# Designing a nanobody against a YopX family protein

The target is a YopX family protein from Dorea longicatena, possibly a single domain of it. The site combines strands, loops and a helical stretch. All structures and outcomes here are computed, and experiments might disagree.

Target sequence: MDREILFKAKHEHVVVANKDLEGQWVEGLLWDEDYIYSKDLECEMLIDKNTICAYTGLHDKNGKRIWENDILMCHDNPKDLVKAVFGEFNVIEVESEEVIDSVIGWHYEVIPTDALSKCEPFCYSMPLTDTYIMLNEMEVIGNIFDDPELLEERDRKDERMEETERI

Starting nanobody: QVQLQESGGGLVQAGGSLRLSCAASGSIFSNDIMGWYRQAPGKEREFVAAIDFGGYTKYADSVKGRFTISRDNAKNTVYLQMNSLKPEDTAVYYCAVWDIFSDEPDYWGQGTQVTVSS

Numbering is sequential along each chain, not by an antibody scheme. Substitutions are always in the binder, and each variant is built on and compared with the incumbent, the best design so far.

## T57F

Problem: What does an aromatic ring at CDR2 position 57 do?

Solution: No change is predicted, so the starting design stays. Like threonine, phenylalanine only grazes target Leu135.

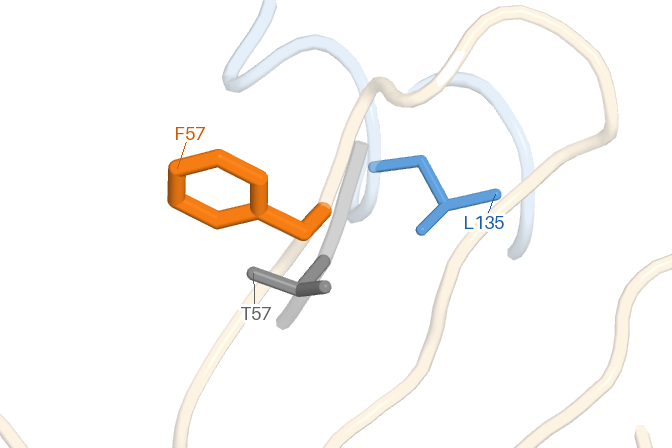
T57F beside target Leu135, with the old side chain gray, the new one orange and target residues blue. Each close-up shows one of several predicted models, with close polar atoms joined by dashes; the text follows the consensus of the predictions, so the two can differ.

## F29L+S30R+Y56S

Problem: How do two CDR1 substitutions and a smaller CDR2 residue fare?

Solution: A predicted gain makes this the incumbent. The pose shifts, and binder Leu29 adds target Val91 and Glu93 to phenylalanine's contact with target Ile100. Binder Arg30 trades serine's hydrogen bonds around target Glu93 for bonds to the Ile92 backbone and Tyr124. Binder Ser56 replaces aromatic packing with hydrogen bonds to target His75 and Asn136. No substitution can be credited alone.

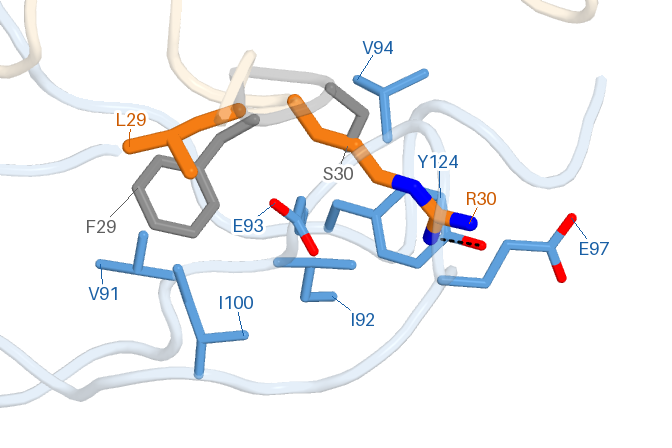
S30R and F29L near target Val91, Ile92 and Tyr124, with the old binder overlaid on the new pose.

## S27D+D52S+G54D

Problem: What follows from moving and adding acidic groups in CDR1 and CDR2?

Solution: The predicted loss is large, with no reliable pose. Binder Ser27 had hydrogen-bonded to target Glu93, which might repel aspartate, but the cause is unresolved.

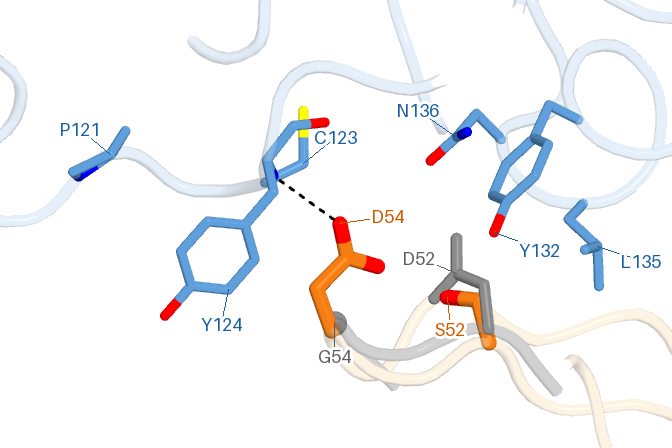
D52S and G54D near target Pro121, Tyr124 and Tyr132.

## S27H+D52V+D103Q

Problem: How does one substitution in each CDR fare?

Solution: The set is expected to hurt. Binder His27 keeps the bond to target Glu93, and binder Val52 adds packing on target Leu135. Binder Gln103 removes a like-charge pairing with target Asp130 but makes little contact. These contacts leave the loss unexplained.

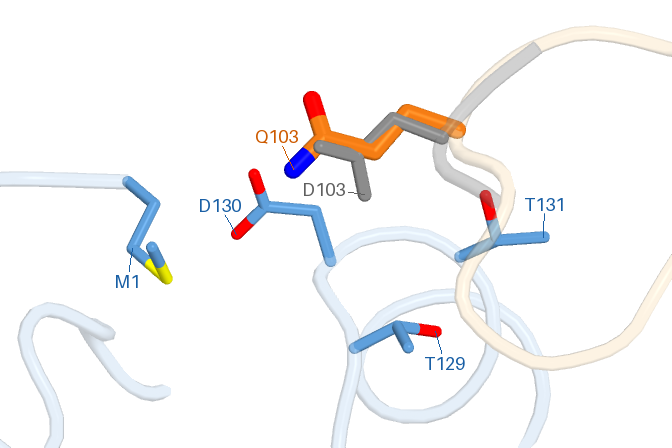
D103Q near target Asp130 and Thr131.

## L29G+I100W

Problem: What if CDR1 loses a side chain while CDR3 gains bulk?

Solution: The variant is far inferior by the score and cannot be placed confidently. Glycine gives up leucine's packing, and tryptophan may crowd target Phe89 and Pro127, where isoleucine rested. Either could be responsible.

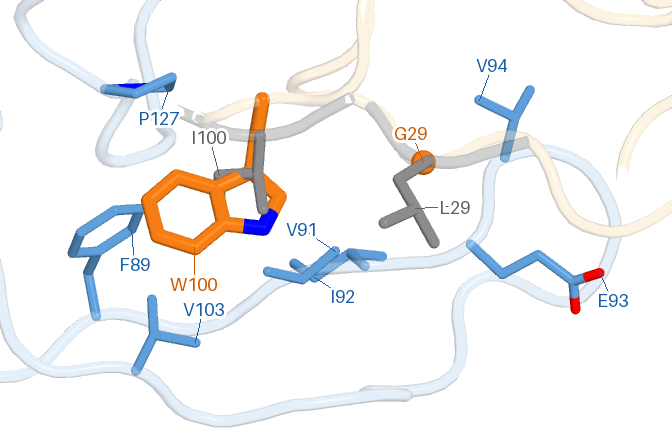
I100W and L29G near target Phe89, Val91 and Pro127.

## R30S+F53M+I100R

Problem: What happens when arginine leaves CDR1 and appears in CDR3, with methionine in CDR2?

Solution: The score is about level, and the incumbent stays. Binder Ser30 keeps the backbone bond to target Ile92, and binder Met53 still covers target Val94. Binder Arg100 exchanges nonpolar packing for a salt bridge to target Asp101, perhaps an even trade.

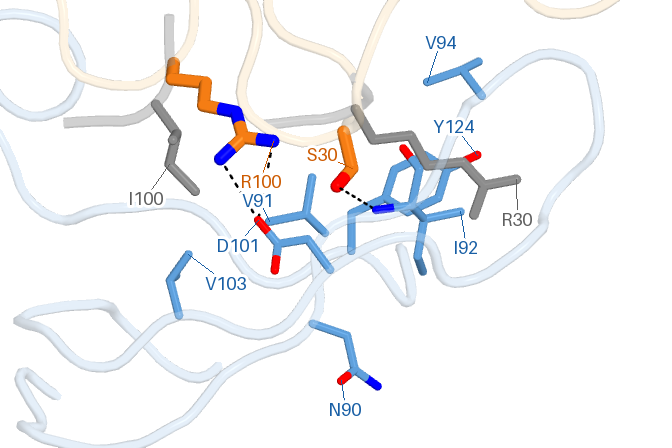
R30S and I100R near target Ile92 and Asp101.

## I28F

Problem: Does a ring at CDR1 position 28 matter?

Solution: It is expected to make little difference and is not kept. It adds packing on target Val94, while the backbone hydrogen bond to that residue persists.

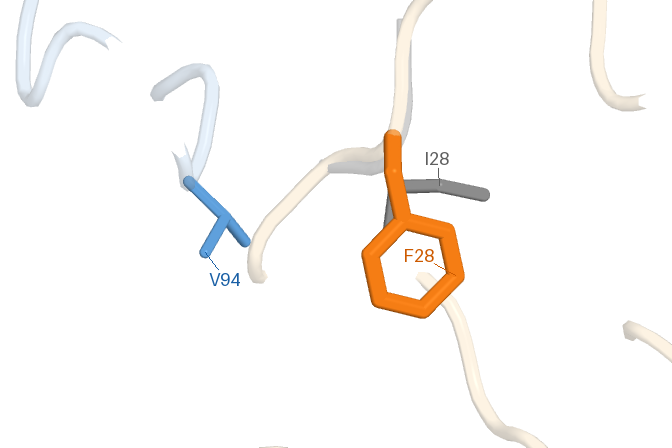
I28F beside target Val94.

## F101H

Problem: What does a smaller, more polar ring do in CDR3?

Solution: It is expected to hurt greatly. Binder Phe101 lay against target Phe89, Val103, Gly105 and Pro127, whereas histidine reaches only Val103. This nonpolar patch apparently needs a hydrophobic partner.

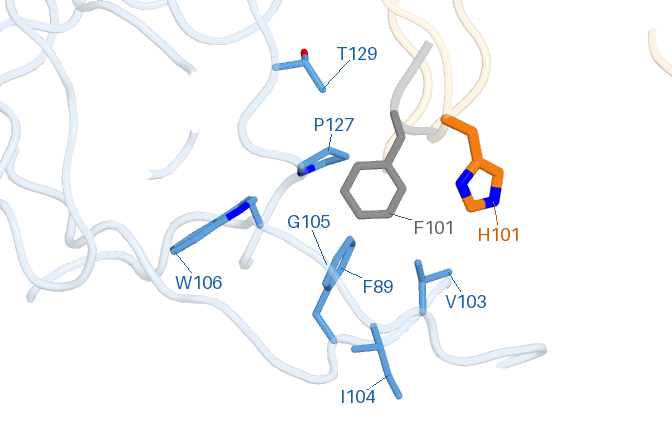
F101H among target Phe89, Val103, Gly105 and Pro127.

## N31R

Problem: How does a long, charged residue fare at CDR1 position 31?

Solution: The prediction is essentially unchanged, so asparagine stays. Arginine preserves packing on target Pro127 and the backbone bond to Tyr132. It adds target Val91, but CDR3 loses contact with target Phe89 and Thr131.

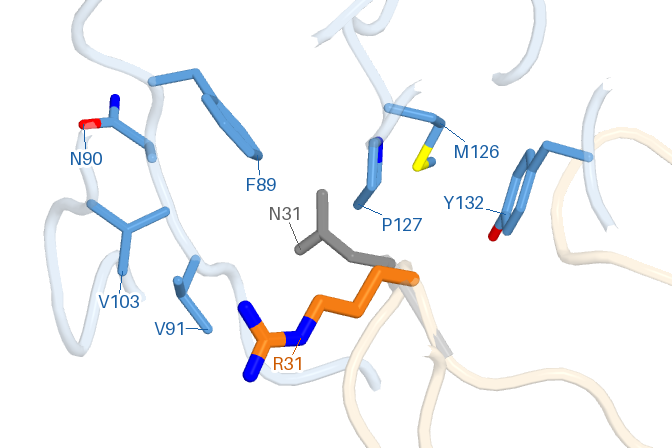
N31R near target Val91, Pro127 and Tyr132.

## K58H

Problem: What does replacing lysine with histidine do in CDR2?

Solution: This substitution is expected to help and joins the incumbent. Both residues pack on target Met134 and Leu135, so the contacts offer no explanation. A compact, mostly neutral ring may suit these nonpolar neighbours better.

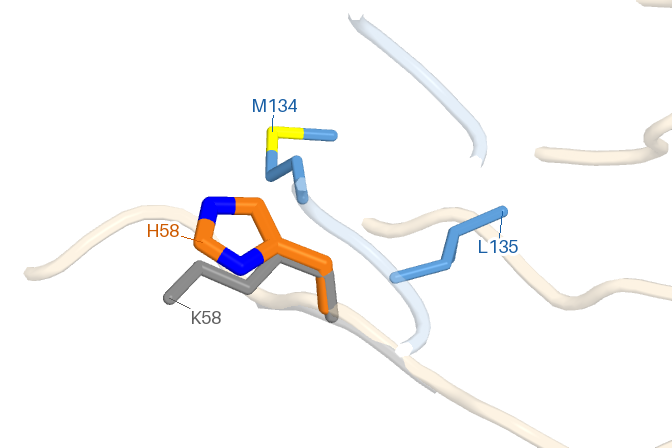
K58H beside target Met134 and Leu135.

## G54F+T57S

Problem: What if one CDR2 residue grows and another shrinks?

Solution: Superior by the score, this variant becomes the incumbent. Binder Phe54 packs on target Tyr124 and Met126, where glycine had no stable contact, while position 57 still only brushes target Leu135. Binder Asp52 gains a hydrogen bond to target Asn136, and binder Arg30 releases target Tyr124 and Val94. The new hydrophobic packing plausibly contributes, though it is not tested alone.

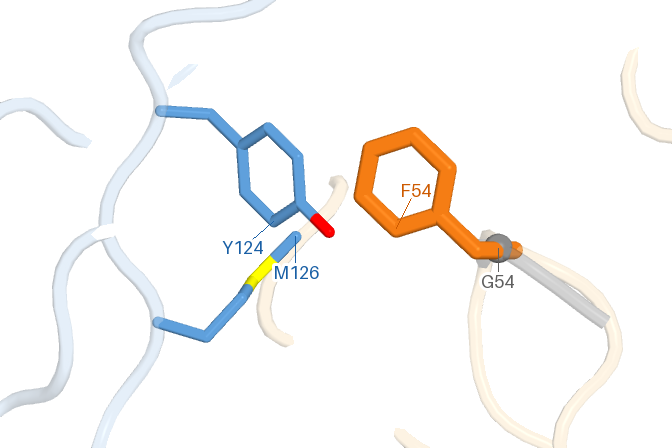
G54F beside target Tyr124 and Met126.

## N31I+D32N

Problem: How do a branched residue and a neutral amide fare in CDR1?

Solution: The pair brings a predicted loss. Binder Asn32 gains a hydrogen bond to target Tyr132, but binder Ile31 loses asparagine's contacts with target Met126, Pro127 and Tyr132. The pose shifts, breaking CDR1's bonds to target Glu93 and Val94.

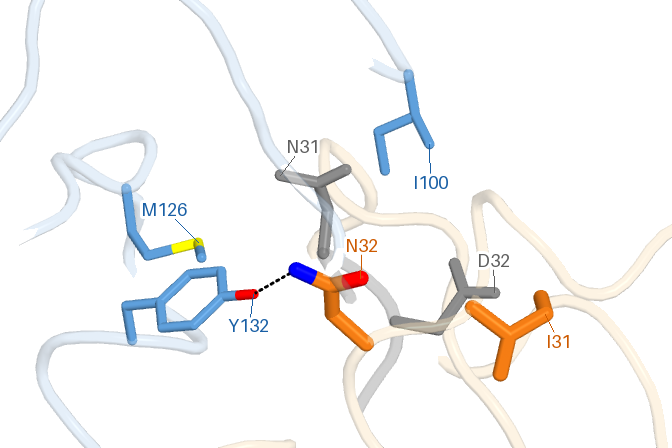
N31I and D32N near target Met126 and Tyr132, with the old binder overlaid on the new pose.

## R30W+F101T

Problem: What if CDR1 gains a ring and CDR3 loses one?

Solution: A large loss is predicted. Binder Trp30 adds packing on target Val94 and Tyr124, but binder Thr101 makes no lasting contact. Given F101H, abandoning the patch around target Phe89 is the likelier cause.

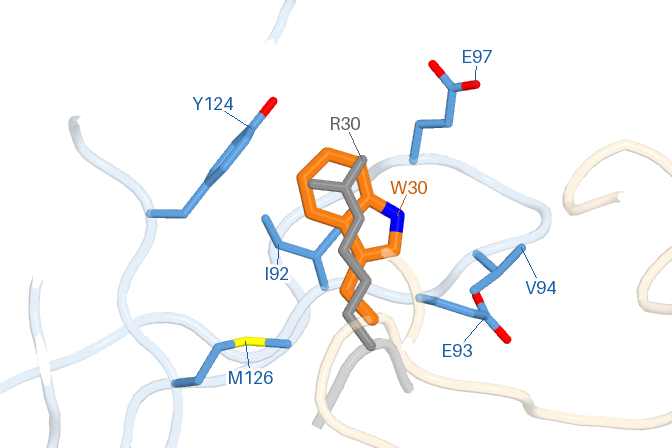
R30W near target Ile92, Val94 and Tyr124.

## N31I+D32N+I33V

Problem: How does the earlier CDR1 pair fare with valine next door?

Solution: This variant is also inferior by the score. The pose again shifts and binder Ile31 disengages. Binder Val33 holds target Tyr132 and Leu135 but loses Thr131. The shared pair is probably enough to explain the loss.

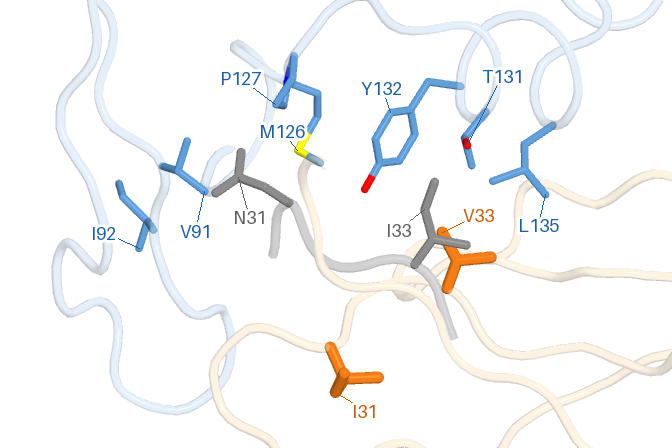
I33V and N31I near target Pro127, Thr131, Tyr132 and Leu135.

## F54M+S56R+H58I

Problem: What comes of replacing three alternating CDR2 residues?

Solution: Together they are expected to hurt badly, and no dependable pose emerges. Methionine and isoleucine replace rings that lay on target Tyr124, Met126 and Met134. Arginine may be unable to reproduce serine's bonds to target His75 and Asn136, but the effects cannot be separated.

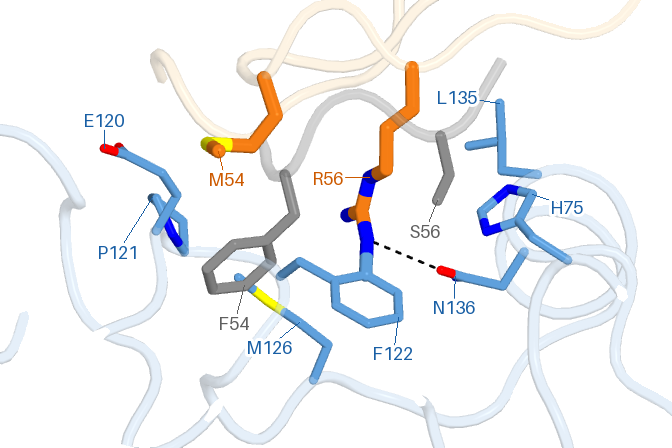
S56R and F54M near target His75, Met126 and Asn136.

## I33Y+A50G+W98Y

Problem: How do tyrosines in CDR1 and CDR3 fare with glycine in CDR2?

Solution: They give a large predicted loss. Binder Tyr33 keeps target Tyr132 and Leu135 but loses Thr131, which binder Tyr98 now packs against. Binder Gly50 loses alanine's marginal contact with target Leu135. Other CDR1 contacts rearrange, so added bulk at 33 may disturb the fit.

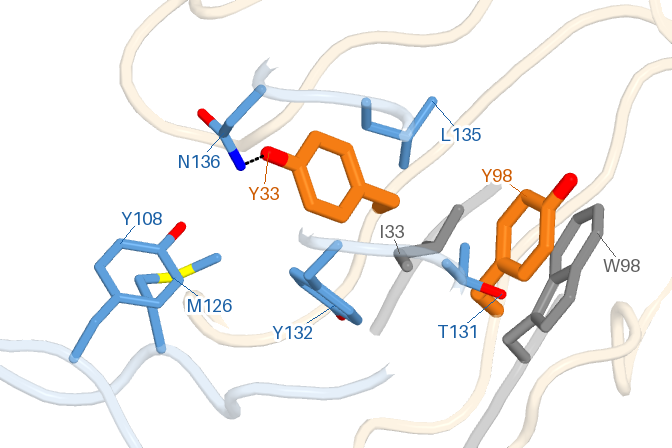
I33Y and W98Y near target Thr131, Tyr132 and Leu135.

## I33R+D52G+S56D

Problem: What does redistributing charge across CDR1 and CDR2 do?

Solution: The result is far inferior by the score, without a trustworthy pose. All three original residues touched the target helix. Placing charge near target Leu135 may be costly, as may losing aspartate's bond to target Asn136.

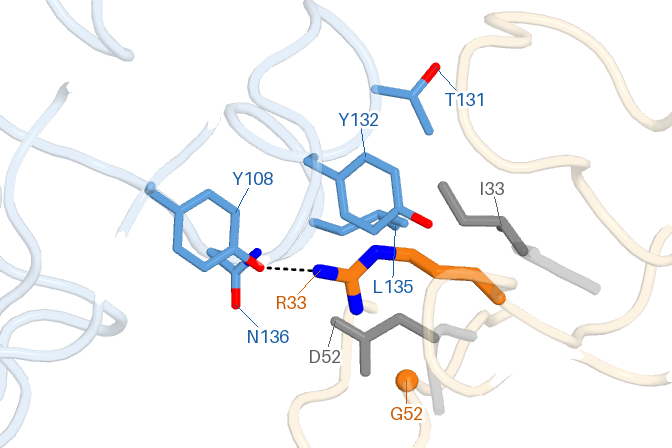
I33R and D52G near target Tyr132, Leu135 and Asn136.

## The resulting design

The best design carries F29L+S30R+G54F+Y56S+T57S+K58H. It is far superior to the start by the score, with a confidently predicted interface.

Final nanobody: QVQLQESGGGLVQAGGSLRLSCAASGSILRNDIMGWYRQAPGKEREFVAAIDFFGSSHYADSVKGRFTISRDNAKNTVYLQMNSLKPEDTAVYYCAVWDIFSDEPDYWGQGTQVTVSS

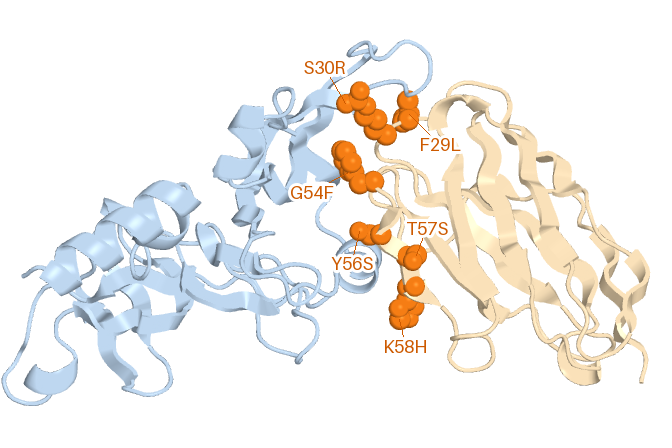
The final complex, with the target pale blue, the binder pale orange and side chains that differ from the start as orange spheres.

## What this target wants

The predictions most clearly favor a hydrophobic ring at binder position 101, covering target Phe89, Val103, Gly105 and Pro127. In CDR1, they favor backbone bonds from positions 28 and 30 to target Val94 and Ile92, with some freedom in those side chains. Binder Leu29 packs alongside, and position 31 should stay against target Pro127, as asparagine and arginine do.

Against the target helix, they favor binder Ile33 on Tyr132 and Leu135, and binder His58 on Met134. Binder Asp52 and Ser56 supply short polar groups for target Asn136, while binder Phe54 covers target Tyr124 and Met126. Of these, only histidine's benefit is isolated.

The predictions disfavor smaller polar residues at binder position 101 and the N31I+D32N pair. Combinations that remove Asp52, strip Leu29, enlarge Ile33 or put charge at 56 also fare poorly, though individual blame remains uncertain.